# Editing a nanobody against an Acuticoccus serine/threonine protein phosphatase

Target phosphatase: MNADLPEGVRVYAIGDVHGCAKMLDRLLALIDEDLAADPATSVVEVFLGDYVDRGPDCAAVLKRVGEEVPGRERVRLMGNHEQAMIAALADGTMMSRWLAFGGDATLRSYGIEPNDWKHDPQALQPIVQSVLPRRDLELLTRLAYSHRIGGVIFVHAGIRPGVPLEEQSSSDMIWIREEFLTHSGPFPAFVVHGHTPVDAPEVTPWRANVDTGAVYGGALTAIVLEAGRRHRFLSVPHG

Starting nanobody, numbered sequentially along the chain: QVQLQESGGGLVQAGGSLRLSCAASGNISDGDPMGWYRQAPGKEREFVAAIDYYGYTNYADSVKGRFTISRDNAKNTVYLQMNSLKPEDTAVYYCASLFSDYWGQGTQVTVSS

Predicted structure:
């Protein structure tokens, strides 16, 4: 597909990372190589959400996602896993649910063993707030639910069919699956998303899914979009 | 409205097995992770196991290797296979949707020594 983007803008949109920091480092190096070989006037990197939980080094992923890179705009979207983490940090009664969802791996990456609080997980709330670097806590408060560039919308999960973009719920944008994935279109914009893992990146006339299941043994994938050019993918294998 | 109905509880001897089922009626929000929690008399409700739509599982350390959570998305049903049961596993077991905050009424599991 040829993306409806402003002239001179190249976008790299990165699928669900889930603590796969070494894979993220390699994918970002591929983006650097791509730009060195074929420079672009304006570069936007879009992180589609789900940086934390389940994988081996969630702390390193949050640090990397939060870093600025001169000459690039970075957009950081909310995944449902970041929202679960934020909820648990705000309300200790949600801690057990976040841990069950994969938040235990996130806490271990910060040196916190959640099993030490198995009988009182709510007590973790102030501990986590004291241990996490301020930059990571601040990053979590600034995540956007969606981002639009020209005729393309970037969102973690998708959008509800039949609902205008300005009326989309934040819950749908980070949680939707079957109602969005099975809809044959049209949508008000071309949707780039992750959230529901697929074996290979998937493109239809109306959406692209770049969640190739990095934490589950699949690749970590970015879609590359640029006006007047067919989409392409950069991927790194698991490991 | 979503209703969660647990079944399969009962009385079992230590070392025995039970299989719990949690059937959902109504529309569960798109792939909301499902879990099992338990509460023994006089104790706080505690996490047992969780499974997401895609089959990722997580277990409390006390049940790892003995309990297996699974789901059948076509039937909107979640299962908990409990093997090598111990008296400490005696509790009311609750099925829940983790983020939509639906809970079943609970099913009693009693493990006699």
């Amino acid at each position: 597909m040829n993306a409806d983007l402003p002239e001179g803008v190249r976008v790299y949109a990165i699928g669900d990372v889930h603590g796969c920091a070494k894979m993220l480092d390699r994918l970002l190096a591929l983006i650097d190589e791509d730009l060195a070989a074929d420079p672009a006037t304006s570069v936007v990197e879009v992180f589609l959400g789900d940086y934390v939980d389940r994988g081996p080094d969630c702390a390193a992923v949050l640090k990397r996602v939060g870093e600025e890179v001169p000459g690039r705009e970075r957009v950081r979207l909310m995944g449902n896993h970041e929202q679960a983490m934020i909820a648990a940090l705000a309300d200790g009664t949600m801690m057990s649910r976040w841990l069950a969802f994969g938040g235990d791996a996130t806490l271990r990456s910060y040196g916190i063993e959640p099993n030490d609080w198995k009988h009182d997980p709510q007590a973790l709330q102030p501990i986590v707030q004291s241990v996490l670097p301020r930059r990571d806590l601040e990053l979590l408060t600034r995540l956007a639910y969606s981002h639009r560039i020209g005729g393309v919308i970037f969102v973690h999960a998708g959008i509800r069919p039949g609902v205008p973009l300005e009326e989309q719920s934040s819950s749908d944008m980070i949680w939707i699956r079957e109602e969005f994935l099975t809809h044959s279109g049209p949508f008000p914009a071309f949707v780039v998303h992750g959230h529901t893992p697929v074996d290979a990146p998937e493109v239809t006339p109306w959406r692209a899914n770049v969640d190739t299941g990095a934490v589950y043994g699949g690749a970590l994938t970015a879609i590359v979009l640029e006006a007047g050019r067919r989409h392409r993918f950069l991927s790194v294998p698991h490991g | 409205q979503v209703q969660l109905q647990e079944s399969g509880g009962g009385l079992v001897q230590a070392g025995g097995s039970l299989r719990l089922s949690c059937a959902a009626s109504g529309n569960i929000s798109d792939g909301d992770p499902m879990g099992w929690y338990r509460q023994a008399p006089g104790k706080e409700r505690e996490f047992v196991a969780a499974i997401d739509y895609y089959g990722y599982t997580n277990y409390a350390d006390s049940v790892k290797g003995r309990f297996t959570i699974s789901r059948d998305n076509a039937k909107n049903t979640v299962y908990l296979q409990m093997n090598s049961l111990k008296p400490e596993d005696t509790a009311v077991y609750y099925c829940a949707s983790l983020f939509s905050d639906y809970w079943g009424q609970g099913t009693q599991v009693t493990v006699s020594s």

All structures and binding effects here are computed estimates that would need confirming by experiment.

## Step 1: P33I + N58A

Following P33I + N58A, the binder was predicted to bind far less tightly than the starting design. Its P33, in CDR1, had rested against target F101 and W175, while its N58, in CDR2, had hydrogen-bonded to target D104 and the backbone of L99 and A100. The variant could not be placed reliably, so neither edit could be singled out. The starting design remained the current lead.

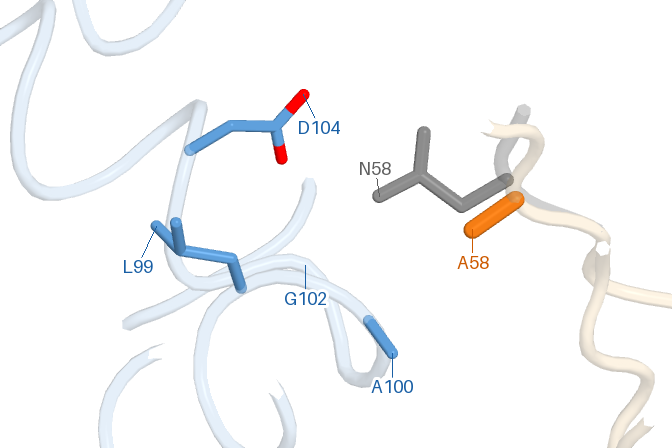
N58A near target L99, A100, G102 and D104, with the old side chain in gray, the new one in orange and target residues in blue. These views use one predicted model apiece and draw its polar contacts as dashes; the text goes by what most predictions agree on, which may be fewer bonds.

## Step 2: D30K + N58R

Next came D30K + N58R, which hurt predicted binding badly. Binder D30, in CDR1, had sat near the acidic target residues D172 and E179, where lysine might have relieved repulsion. The long arginine, however, may have disrupted the hydrogen bonds of binder N58. No dependable pose emerged to test either idea, and both edits were dropped.

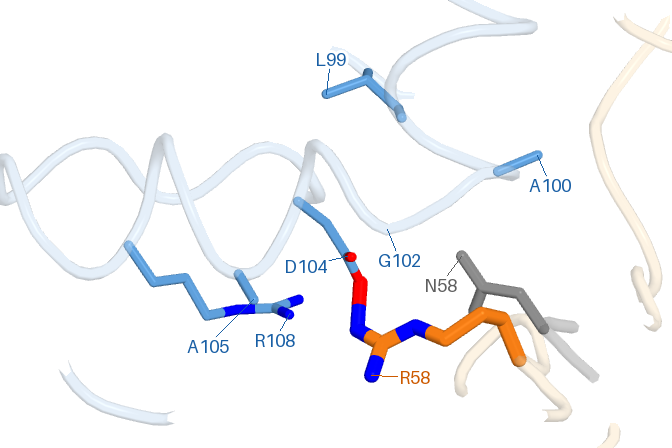
N58R near target L99, A100, D104 and R108.

## Step 3: A50L + Y56W

A50L + Y56W in CDR2 made a likely better binder than the current lead. Leucine kept alanine's contact with target A100. Tryptophan lay against target R54 and Y216, as tyrosine had, and also reached F101 and G102. Binder L98 gained contact with target F101 too.

Broader nonpolar burial probably outweighed the loss of binder N58's hydrogen bonds to target L99 and D104, though each edit's share was unknown. Both were carried forward.

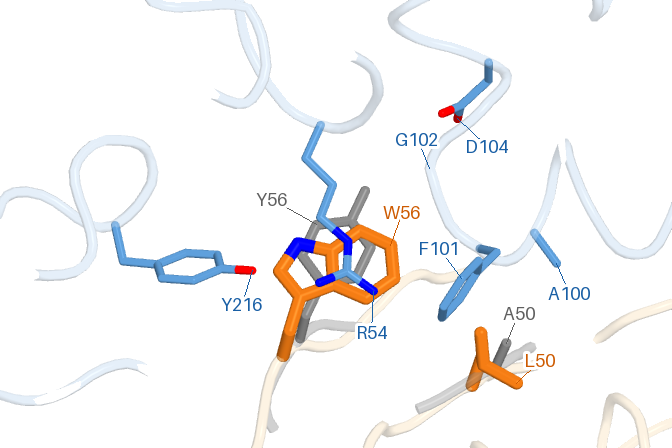
Y56W and A50L near target R54, A100, F101, G102 and Y216.

## Step 4: G31I

Computed against the current lead, G31I was positive for binding. This CDR1 glycine had only grazed target W175 and R177, and isoleucine made no lasting contact, so direct interactions did not explain the gain.

The loop may have settled differently: binder D32 gained a salt bridge to target R177, while binder D30 lost its contacts with R177 and E178. Binder F99 also gained contact with target R97. The edit was kept.

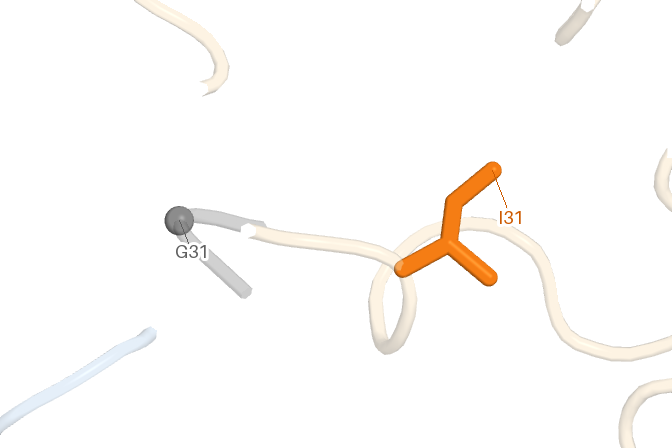
G31I, with the old binder laid onto the new pose and no target residue close enough to draw.

## Step 5: D52S + Y53S

The predicted outcome for D52S + Y53S, relative to the current lead, was a large loss. In CDR2, D52 had formed a salt bridge with target R54, and Y53 had leaned on target R177 and hydrogen-bonded to E178. Serine offers neither the charge nor the aromatic surface, which may explain why no convincing complex emerged. The pair was discarded.

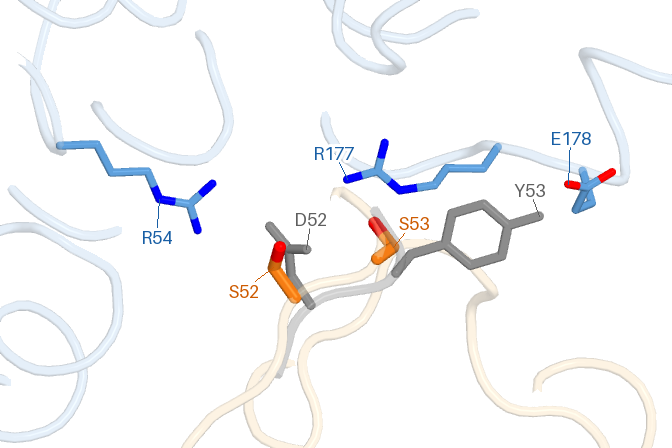
Y53S and D52S laid onto the earlier design's pose, near target R54, R177 and E178.

## Step 6: Y54K + D101W

Following Y54K + D101W, binding was expected to be much weaker than the current lead's. Binder Y54, in CDR2, had contacted target P197 and Y216, and binder D101, in CDR3, had paired with target R97. Tryptophan cannot form that salt bridge, and lysine may have been unwelcome at an arginine-rich site. The variant had no reliable placement and was set aside.

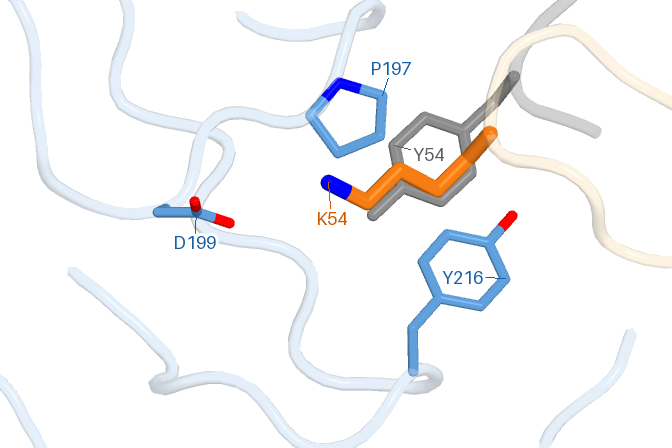
Y54K near target P197, D199 and Y216.

## Step 7: Y53K + D101R

Y53K + D101R came next and sharply hurt modelled binding. Lysine replaced the binder ring beside target R177 and E178, while arginine reversed the charge facing target R97. Repulsion from these target arginines was a plausible cause, but the pose was too uncertain to show it. The current lead stood.

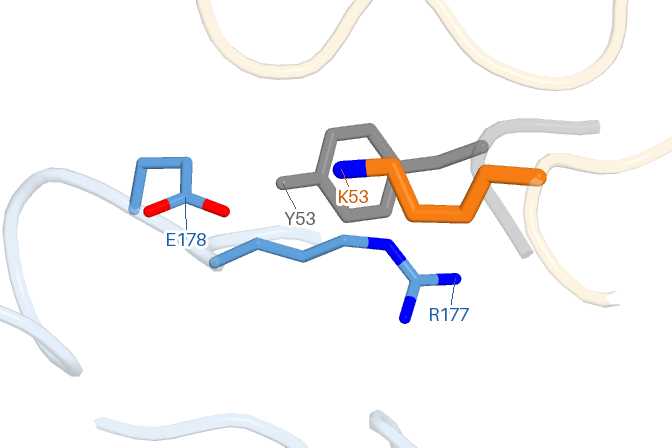
Y53K near target R177 and E178.

## Step 8: L50A + S100G

L50A + S100G gave a likely poorer binder than the current lead. Binder L50 had by now been touching target F101, whereas alanine reached only A100. Binder L98 shifted its side-chain contact from target R97 to A100, and binder N58 regained its hydrogen bond to target D104.

Binder position 100, in CDR3, made no consistent contact either way. Reduced coverage of target F101 was therefore a reasonable explanation, although glycine could also have loosened the loop. Neither edit was kept.

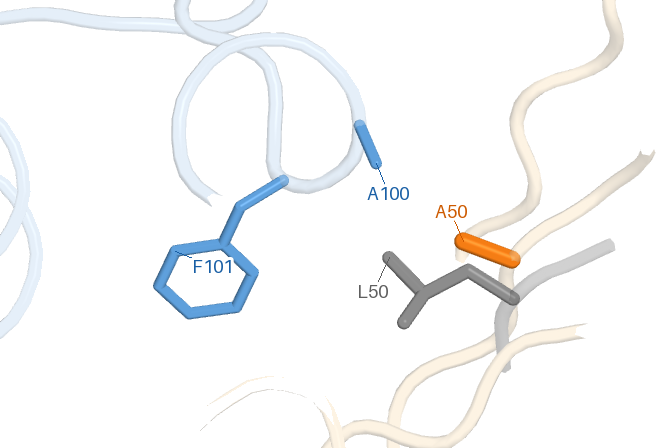
L50A near target A100 and F101.

## Step 9: Y54D + F99Y

Computed against the current lead, Y54D + F99Y came out positive for binding. Binder D54 stayed against target P197 and Y216 and added a hydrogen bond to Y216. In CDR3, Y99 preserved the ring's contacts with target R97, F101 and W175, and touched M94 in place of A84.

Binder D52 also gained a salt bridge to target R177, although binder D30 came near the like-charged target E179. The pair seemed to add polar interactions while preserving the aromatic cluster, and both edits joined the current lead.

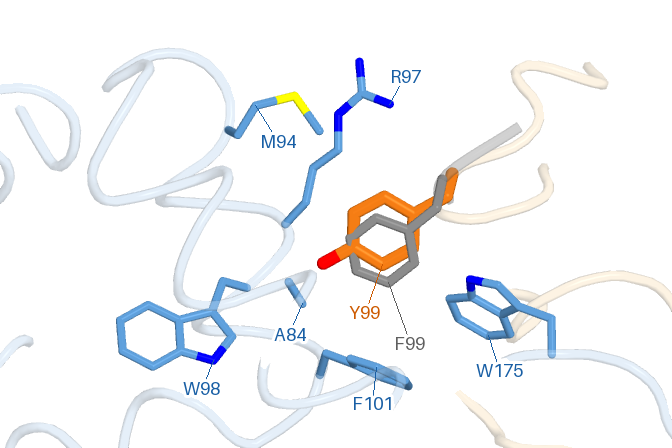
F99Y near target A84, M94, R97, F101 and W175.

## Step 10: Y53H + Y99K

The modelled outcome for Y53H + Y99K, set against the current lead, was a large loss. Histidine still touched target R177 but lost T196 and the hydrogen bond to E178. Lysine retained only target W175, and binder L50 and L98 both lost contact with target F101. A flexible, positive side chain was probably a poor substitute for a ring in this largely nonpolar patch beside target R97. Both edits were dropped.

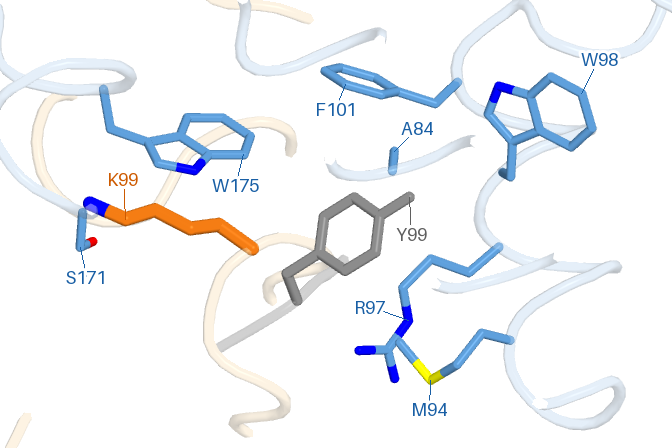
Y99K near target M94, R97, F101 and W175.

## Step 11: P33M

Following P33M, the binder was predicted to hold the target far less tightly than the current lead did. Proline had met both target F101 and W175, but methionine met only F101. The binder shifted, its framework F47 leaving target A100 and its L50 leaving F101. New contacts, including a salt bridge from binder D54 to target R177, did not compensate. This lone edit suggested that proline's compact shape or rigidity mattered, and P33 was retained.

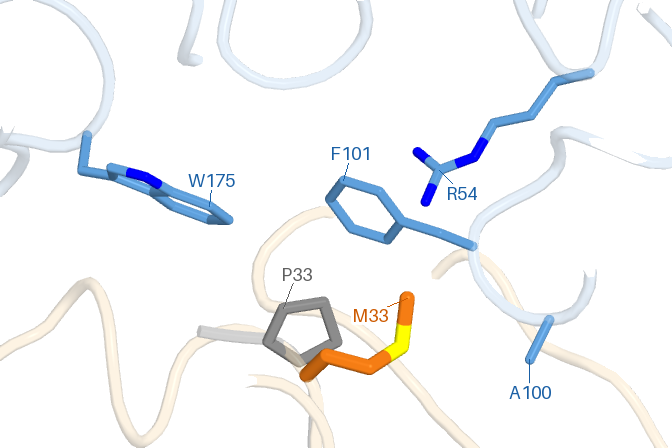
P33M near target R54, A100, F101 and W175.

## Step 12: L50I + Y99N

Then came L50I + Y99N, which hurt predicted binding. Isoleucine preserved leucine's contacts with target A100 and F101. Asparagine hydrogen-bonded to target W175 but gave up M94, R97 and F101. The binder moved, and target R177 switched its salt bridge from binder D52 to D54. The missing ring seemed the likelier cause, though it was not tested alone. The current lead was unchanged.

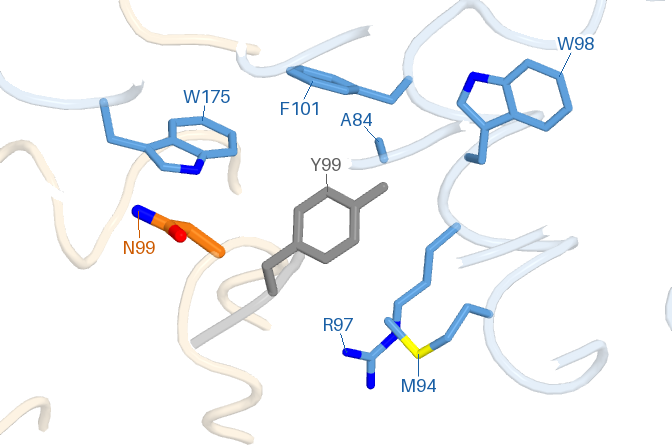
Y99N near target M94, R97, F101 and W175.

## Step 13: D32T + L98I

D32T + L98I produced a likely poorer binder than the current lead. In CDR1, threonine touched target W175 as aspartate had. In CDR3, isoleucine kept the backbone hydrogen bond and contact with target R97 but no longer reached F101, perhaps because it branches closer to the backbone. Losing the aspartate's charge may also have contributed. Neither edit was adopted.

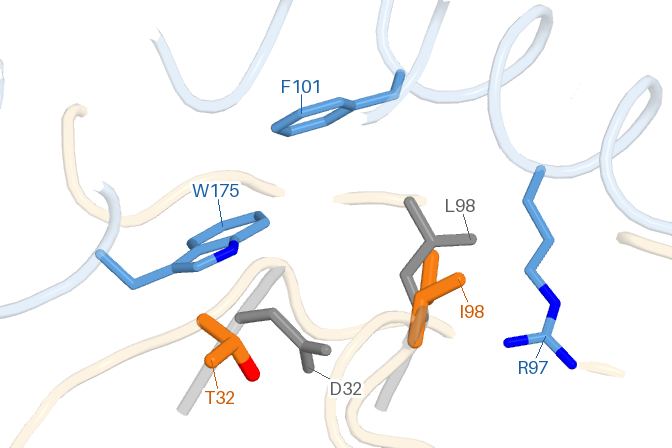
L98I and D32T near target R97, F101 and W175.

## Step 14: D32L + L50A

Computed against the current lead, D32L + L50A was negative for binding. Binder residue 32 lost its contact with target W175, and alanine again reached target A100 without F101. The salt bridge from binder D52 to target R177 disappeared, as did binder L98's backbone hydrogen bond to target R97. Thinner coverage of the target's aromatic residues probably contributed, and the pair was dropped.

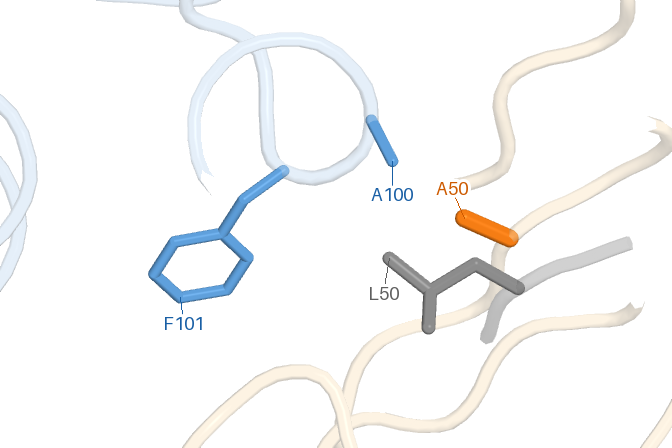
L50A near target A100 and F101.

## Final design: G31I + A50L + Y54D + Y56W + F99Y

The best design overall came from step 9. It had a confidently modelled interface and was predicted to bind far better than the start.

Final sequence: QVQLQESGGGLVQAGGSLRLSCAASGNISDIDPMGWYRQAPGKEREFVALIDYDGWTNYADSVKGRFTISRDNAKNTVYLQMNSLKPEDTAVYYCASLYSDYWGQGTQVTVSS

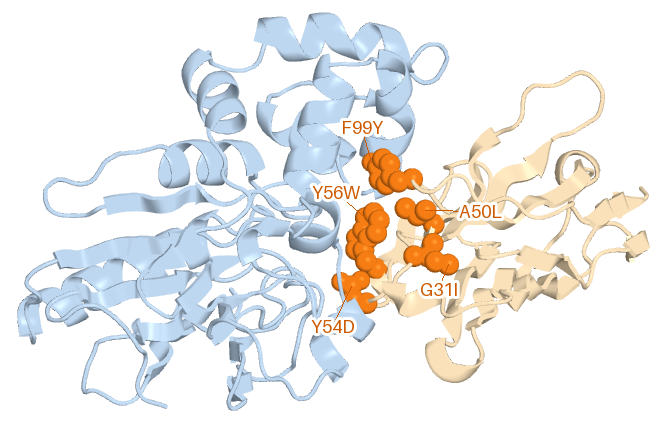
The final complex, with the target in pale blue, the binder in pale orange and side chains that differ from the start as orange spheres.

## What the predictions favored

The predictions favored close nonpolar coverage of target A100, F101 and W175. On the binder, that meant proline at 33, leucine at 50 and 98, tryptophan at 56 and an aromatic ring at 99, supported by F47. Isoleucine at 31 helped, apparently indirectly.

Around that patch, the favored designs met target arginines with acids: binder D52 paired with R54 and R177, and binder D101 with R97. Binder Y53 and D54 added hydrogen bonds to target E178 and Y216, respectively.

The predictions disfavored methionine at binder position 33, along with variants that shrank 50 to alanine, replaced Y53 or N58, removed the ring at 99 or removed the acids at 32, 52 or 101. Every variant that introduced lysine or arginine fared far worse. Only G31I and P33M were tested alone, so the other preferences were inferred from paired edits.